# Designing an antibody Fv against CHCHD7

Target, human CHCHD7: MPSVTQRLRDPDINPCLSESDASTRCLDENNYDRERCSTYFLRYKNCRRFWNSIVMQRRKNGVKPFMPTAAERDEILRAVGNMPY

Starting heavy-chain and light-chain variable domains: VH: EVQLVESGAEVKKPGSSVKVSCKASGGTFDDYAISWVRQAPGQGPEWMGGIIPIFGTAKYAPKFQGRVTITADDFAGTVYMELSSLRSEDTAMYYCAREDWAKYYYMDVWGKGTTVTVSS VL: QSVLTQPPSVSAAPGQKVTISCSGSSSNIGNNYVNWYQQLPGTAPKLLIYDNNKRPSGIPDRFSGSKSGTSATLGITGLQTGDEANYYCGTWDRSLSAGVVFGGGTKLTVL

Predicted structure:
Amino acid sequence: MPSVTQRLRDPDINPCLSESDASTRCLDENNYDRERCSTYFLRYKNCRRFWNSIVMQRRKNGVKPFMPTAAERDEILRAVGNMPY
Amino acid sequence: EVQLVESGAEVKKPGSSVKVSCKASGGTFDDYAISWVRQAPGQGPEWMGGIIPIFGTAKYAPKFQGRVTITADDFAGTVYMELSSLRSEDTAMYYCAREDWAKYYYMDVWGKGTTVTVSS
Amino acid sequence: QSVLTQPPSVSAAPGQKVTISCSGSSSNIGNNYVNWYQQLPGTAPKLLIYDNNKRPSGIPDRFSGSKSGTSATLGITGLQTGDEANYYCGTWDRSLSAGVVFGGGTKLTVL
């Protein structure tokens, strides 16, 4: 089975890849100074919280797949209007 | 409150590998980074590396680059450290320690430590 | 060889005061917050001081920290026999090998 690290690179498990990449890029560019990157970390955390709440709601309602597909994720973000993270 | 528990003590032969686990008993690692720190008998602590589990990326101290691998199983709340090509100098107490990954590097919770002994 | 330099030992009588120094460079102490850890015999290290001078909950105010330039100092007043321990400074080092660095430790004896 792929590791948790490899699974977090799968957009159908972690839809927050661009936020994750922005965060790690900030660390690399700033000699791993976490304080300079706190805005990026917050965006990634908020992205994970948003999709996690959607997954939890779909689990409760029996809607599969629990993580929305790429097309479903696009529809959800369009319906929200403003970027929620 | 979160407690960190390392896997049990190990005795290993030179040239082999060891994989030590670290579990959070009271939650997940969502807000935290996990560092691995070792301490040889009679010596100060030595940082080996760390991981931010929700990113899945690790950073290693140069001394251990190429011999250490740190990984996370975020759903099980477990972090692993694997040290390869063991030598007698690797005999030490191994600790996992947690940090708030959005703040400065201070380790506010430490595991009890686990002994790795390398002998022939 | 520790990147951060501490005296190997200090001692004082109960009720007295000691200071423990930690010397580094601009790549570590000079531009990063310094933390202090207490390690009682046979135990894991415990956070004692963070961000140069802040105390976690449960650490009494007789423990204090300060930083000036590339040096940091841990102060302990009202010494008790239970303070006998090893004390380590630690910080981030921003040099090419960026990572956490520790001092070699200072053994405090209370006599």

The site is mostly helical and includes target V4, R7, S20, S23, T24, L27, D28, R34, E35, F41, Y44 and K45. A target loop adds N31, Y32 and D33. Numbering runs sequentially along each chain rather than following an antibody scheme.

All structures and binding outcomes here are computed predictions, not laboratory measurements. Each step changes the current lead, the best design so far, and is compared with it.

## The antibody's binding loops

Step 1. What do heavy-chain D31E and Y105W, with light-chain W92V and A98Q, mean for predicted binding?

Result: Reduced binding is predicted, so the starting design remains the current lead. The changes enlarge an aromatic ring in CDR-H3 and remove one from CDR-L3. Neither design is placed reliably on the target, so contacts cannot explain the decline.

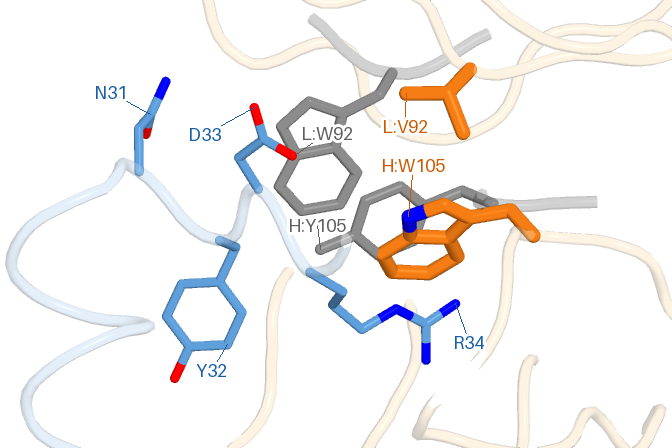
Heavy-chain Y105W and light-chain W92V, with old side chains in gray, new ones in orange, and target N31, Y32, D33 and R34 in blue. In every panel, a dashed line is a polar contact in that particular model; the text counts only contacts that most of the models share.

Step 2. Would heavy-chain I54N, F55E and W101E improve predicted binding?

Result: No, it is a lateral move in the prediction, and the changes are dropped. Three hydrophobic side chains in CDR-H2 and CDR-H3 become polar or acidic, and the antibody's position stays uncertain.

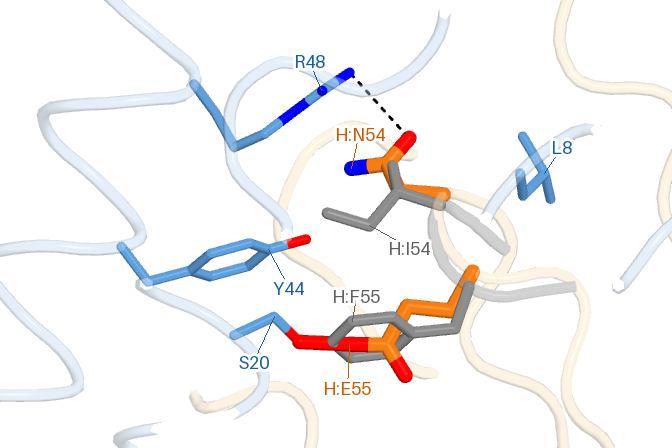
Heavy-chain F55E and I54N with target L8, S20, Y44 and R48, the old binder overlaid on the new pose.

Step 3. Is predicted binding better after heavy-chain D30S, G56K, A102S and Y105F, plus light-chain N35S?

Result: Better, yes, and this becomes the current lead. The model now settles on a pose. In CDR-H3, S102 rests against target F41 and hydrogen-bonds to target K45, offering a hydroxyl that alanine lacks. Heavy-chain F105 lies against target R34.

Heavy-chain S30 and K56 only graze target R48 and L8, respectively, and light-chain S35 makes no lasting contact. The CDR-H3 pair plausibly contributes, but none of the five changes is tested alone.

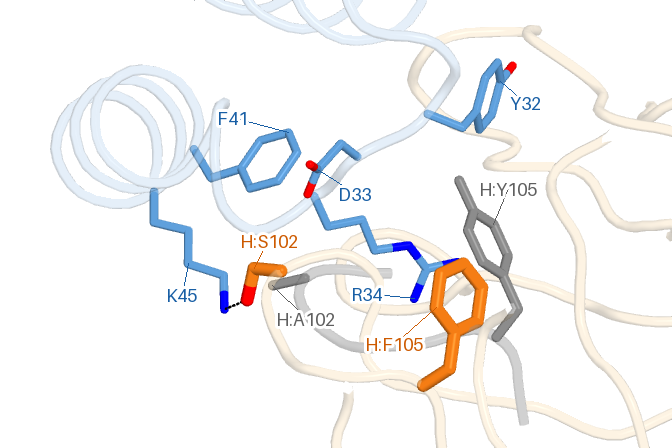
Heavy-chain Y105F and A102S with target Y32, D33, R34, F41 and K45.

Step 4. How does predicted affinity respond to heavy-chain F55V, T57H, E99D, W101D and Y104H?

Result: Predicted affinity falls sharply, and the current lead stays. Before the changes, heavy-chain F55 and W101 both cover target F41 and Y44, with F55 also reaching target S20, S23 and L27. Heavy-chain T57 hydrogen-bonds to target Y32, E99 forms a salt bridge with target R34, and Y104 leans on target E35.

The variant has no dependable pose. Replacing two large rings with valine and aspartate probably leaves the target's aromatic patch poorly covered, though the other changes may share the blame.

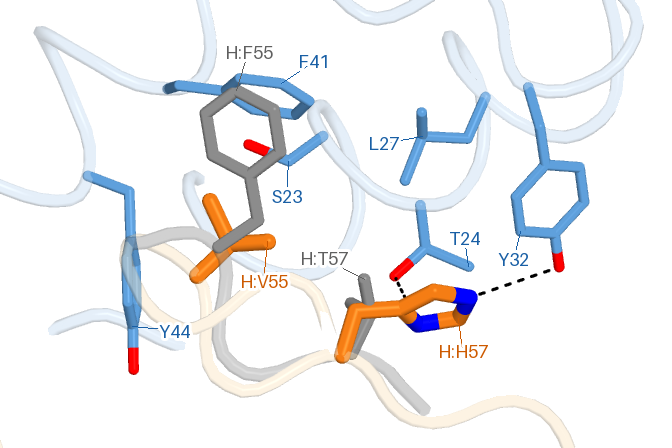
Heavy-chain F55V and T57H with target S23, T24, L27, Y32, F41 and Y44, the old binder overlaid on the new pose.

Step 5. Up, down or flat: predicted binding after heavy-chain S30Y and K56G, with light-chain N31S?

Result: Down, so these are discarded. In the current lead, heavy-chain S30 and K56 merely brush target R48 and L8, and light-chain N31 has no stable partner. The variant can no longer be placed with confidence, which such marginal contacts do not explain.

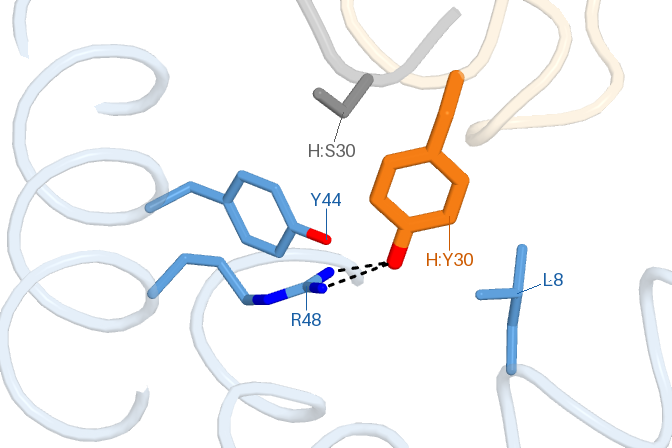
Heavy-chain S30Y with target L8, Y44 and R48.

Step 6. What is the predicted consequence of heavy-chain A33W, A58V, K59Q, E99D and F105Q?

Result: Greatly reduced binding is predicted, and the current lead stands. In that lead, heavy-chain A33, E99 and F105 meet target R34 through a faint contact, a salt bridge and packing, respectively. The heavy-chain A58 backbone hydrogen-bonds to target Y32, while heavy-chain K59 engages target N31 and Y32.

Afterwards the pose is unreliable. Adding a bulky tryptophan, shortening the acid and removing a ring may spoil the fit around target R34, but the effects cannot be separated.

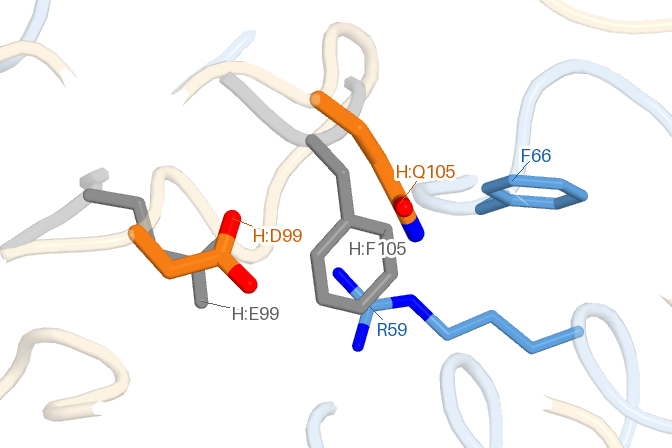
Heavy-chain F105Q and E99D with target R59 and F66, the old binder overlaid on the new pose.

## Around the target's N31–D33 loop

Step 7. Would heavy-chain G50M, I52L, K56G and P62Q, with light-chain S35N, improve on the current lead?

Result: Yes, an improvement is predicted, and all five carry forward. Heavy-chain M50 puts a flexible, nonpolar side chain against target Y32, where glycine makes no steady contact. The heavy-chain G56 backbone hydrogen-bonds to target T5, replacing lysine's glancing contact with target L8. Heavy-chain L52, like isoleucine, only skims target L27 and Y32. The other two positions make no lasting contact.

The pose shifts, bringing heavy-chain A72 and D74 onto target V4 while breaking the salt bridge from heavy-chain E99 to target R34. Methionine's packing may help, but is not isolated. K56G also appears in step 5, so it does not guarantee a gain.

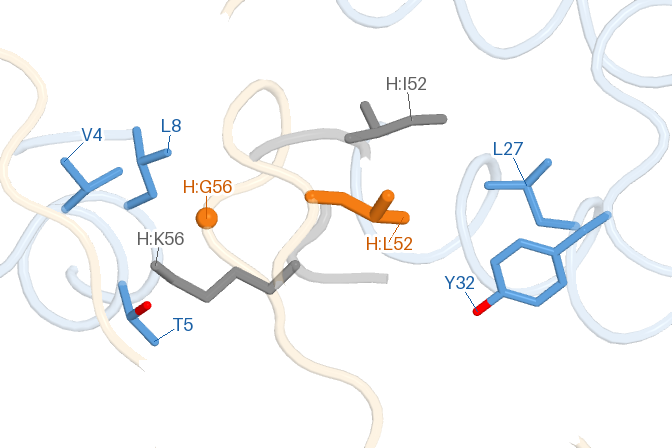
Heavy-chain I52L and K56G with target V4, T5, L8, L27 and Y32.

Step 8. Is modelled binding better after heavy-chain T57K and Y104W, or not?

Result: Not better; it is about unchanged, and neither is kept. Heavy-chain T57 hardly reaches target T24, whereas the longer, positive lysine lies along target T24 and Y32, hydrogen-bonds to that tyrosine and forms a salt bridge with target D28. Heavy-chain W104 trades a faint contact with target N31 for packing against target E35.

Meanwhile the antibody moves: heavy-chain M50 leaves target Y32 for R34, and heavy-chain A72 and D74 release target V4. Gains and losses may cancel.

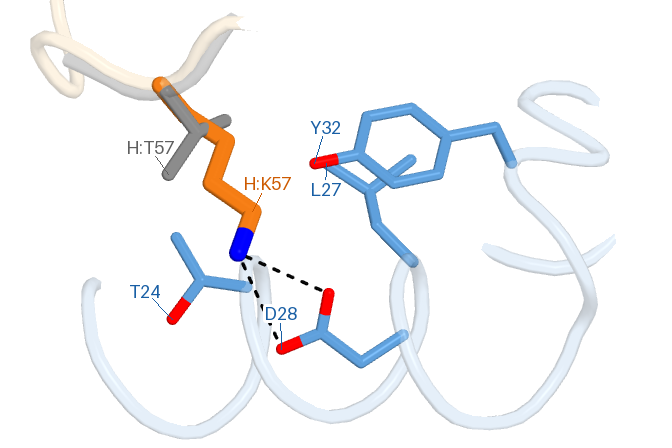
Heavy-chain T57K with target T24, L27, D28 and Y32, the old binder overlaid on the new pose.

Step 9. What happens to predicted affinity with light-chain R94N?

Result: Predicted affinity falls, so arginine stays. This CDR-L3 arginine lies against target N31, whereas the shorter asparagine makes a backbone hydrogen bond to it. The pose shifts, and heavy-chain contacts with target V4 and Y32 are lost, although heavy-chain D31 gains salt bridges to target K45 and R49. Since this change comes alone, the cost belongs to it, perhaps through lost reach or charge.

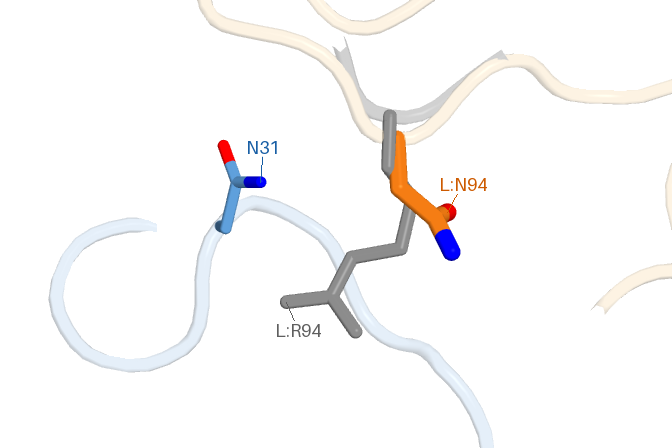
Light-chain R94N with target N31, the old binder overlaid on the new pose.

## CDR-H2, CDR-H3 and the surface around target R34

Step 10. Does predicted binding go up, go down or stay flat after heavy-chain Y104W and F105Y?

Result: Down, and the current lead is unchanged. Heavy-chain W104 again sits against target E35. Heavy-chain Y105 exchanges phenylalanine's packing on target Y32 for packing on target R34 and hydrogen bonds to the backbone of both. As the pose moves, heavy-chain W101 loses its packing on target R34, and heavy-chain A72 and D74 leave target V4. The added hydrogen bonds apparently do not compensate.

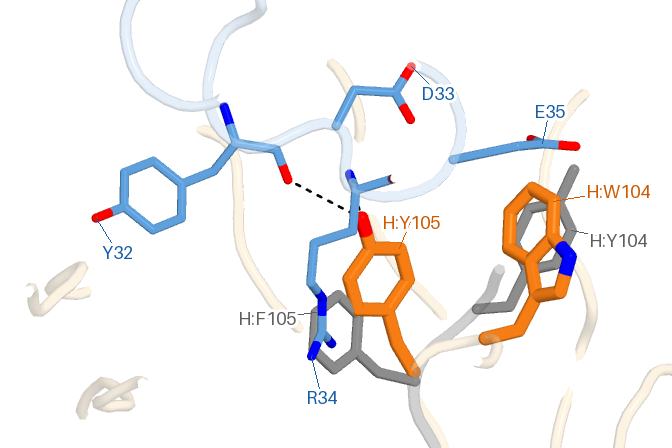
Heavy-chain F105Y and Y104W with target Y32, D33, R34 and E35, the old binder overlaid on the new pose.

Step 11. What do heavy-chain L52I, T57K and F105Y do to predicted binding?

Result: Greatly enhanced binding is predicted, making this the current lead. Heavy-chain K57 replaces threonine's slight contact with packing on target T24 and Y32 and a salt bridge to target D28. Heavy-chain Y105, with its added hydroxyl, hydrogen-bonds to the target Y32 backbone and to target R34, and its packing moves from the former to the latter. Heavy-chain I52 only grazes target L27.

The pose adjusts, restoring the salt bridge between heavy-chain E99 and target R34 and bringing heavy-chain W101 onto target Y44. Neither T57K nor F105Y gives a gain alongside Y104W in steps 8 and 10. That tryptophan may mask their benefit, or they may need each other or I52.

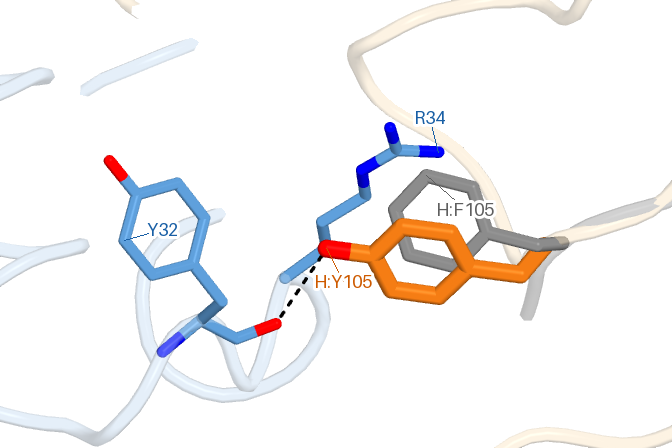
Heavy-chain F105Y with target Y32 and R34, the old binder overlaid on the new pose.

Step 12. Would adopting heavy-chain K57T and Y106G, with light-chain N35Y, improve predicted binding?

Result: No, a setback is predicted, and none is adopted. Heavy-chain T57 still meets target T24 and hydrogen-bonds to target Y32, but a short, neutral side chain cannot keep the salt bridge to target D28. Heavy-chain Y104 also loses its hydrogen bond to target E35. This fits a role for the lysine, although the other two changes, which lack steady target contacts, could disturb loop shape.

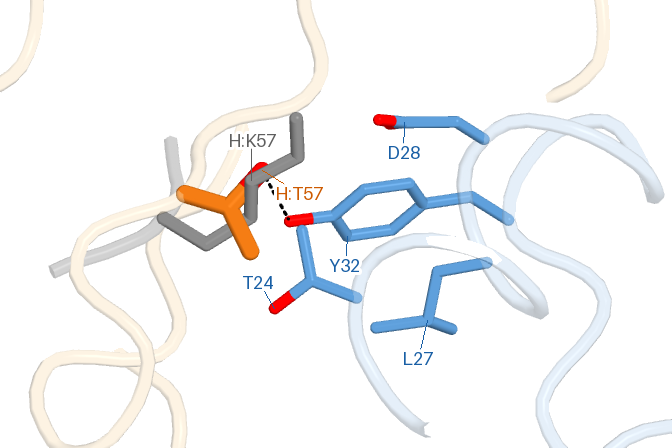
Heavy-chain K57T with target T24, L27, D28 and Y32.

Step 13. Is binding expected to be better after heavy-chain E99D and light-chain S97Y?

Result: No, it is predicted to be worse, and the current lead holds. Aspartate keeps the salt bridge to target R34, and light-chain position 97 has no regular partner either way. Elsewhere, heavy-chain I54 and K57 lose packing on target Y44 and Y32, respectively, and heavy-chain Y104 loses its hydrogen bond to target E35. The shorter acid may keep its partner at the expense of the surrounding fit, though the tyrosine could also matter.

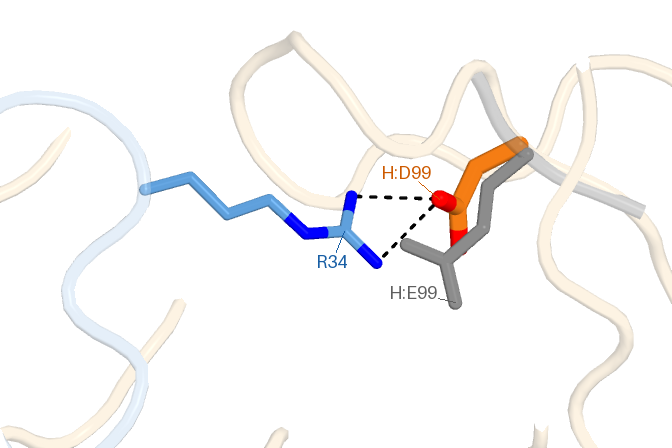
Heavy-chain E99D with target R34.

Step 14. How does predicted affinity change with heavy-chain K103P and light-chain N35S and S97K?

Result: Predicted affinity falls steeply, and the changes are rejected. Heavy-chain K103 makes a backbone hydrogen bond to target R34, while proline instead presses against target E35 and S38. Heavy-chain W101 loses its own backbone bond to target R34, and heavy-chain S102 loses target F41 and K45. Proline restricts the backbone and lacks an amide hydrogen, so it probably distorts CDR-H3. The light-chain changes make no steady target contact, but indirect effects remain possible.

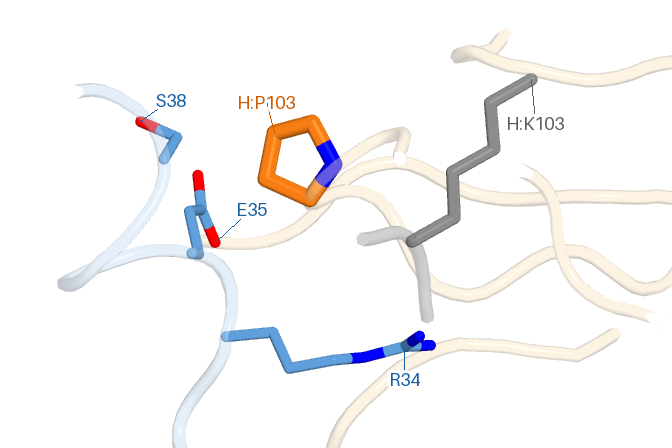
Heavy-chain K103P with target R34, E35 and S38.

## The whole interface

The best design comes from step 11: VH: EVQLVESGAEVKKPGSSVKVSCKASGGTFSDYAISWVRQAPGQGPEWMGMIIPIFGKAKYAQKFQGRVTITADDFAGTVYMELSSLRSEDTAMYYCAREDWSKYYYMDVWGKGTTVTVSS VL: QSVLTQPPSVSAAPGQKVTISCSGSSSNIGNNYVNWYQQLPGTAPKLLIYDNNKRPSGIPDRFSGSKSGTSATLGITGLQTGDEANYYCGTWDRSLSAGVVFGGGTKLTVL

It has a confidently modelled interface and far better predicted binding than the start. Its net changes are heavy-chain D30S, G50M, T57K, P62Q and A102S.

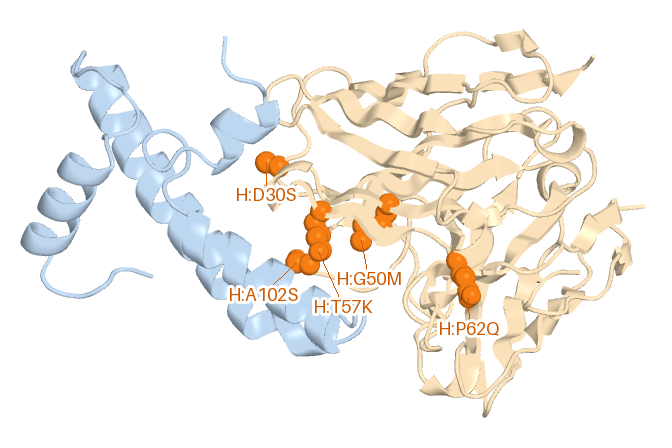
The final complex, with the target pale blue, the binder pale orange and side chains that differ from the start as orange spheres.

On the target's helices, the predictions favor large aromatics: heavy-chain F55 over target S20, S23, T24 and Y44, and heavy-chain W101 over target F41, Y44 and K45. Beside them, the small, polar heavy-chain S102 bonds to target K45.

Around target Y32, they favor packing from heavy-chain M50, K57 and K59 and light-chain W92. Long, positive side chains suit the nearby acids, with heavy-chain K57 meeting target D28 and light-chain R94 meeting target D33. At target R34, they favor heavy-chain glutamate 99, tyrosine 105 and a CDR-H3 backbone free to hydrogen-bond, with heavy-chain Y104 serving target E35.

The predictions argue against asparagine at light-chain 94. Less certainly, because these changes come in groups, they also argue against heavy-chain proline at 103, aspartate at 99, tryptophan at 104 and removing the rings at 55 and 101.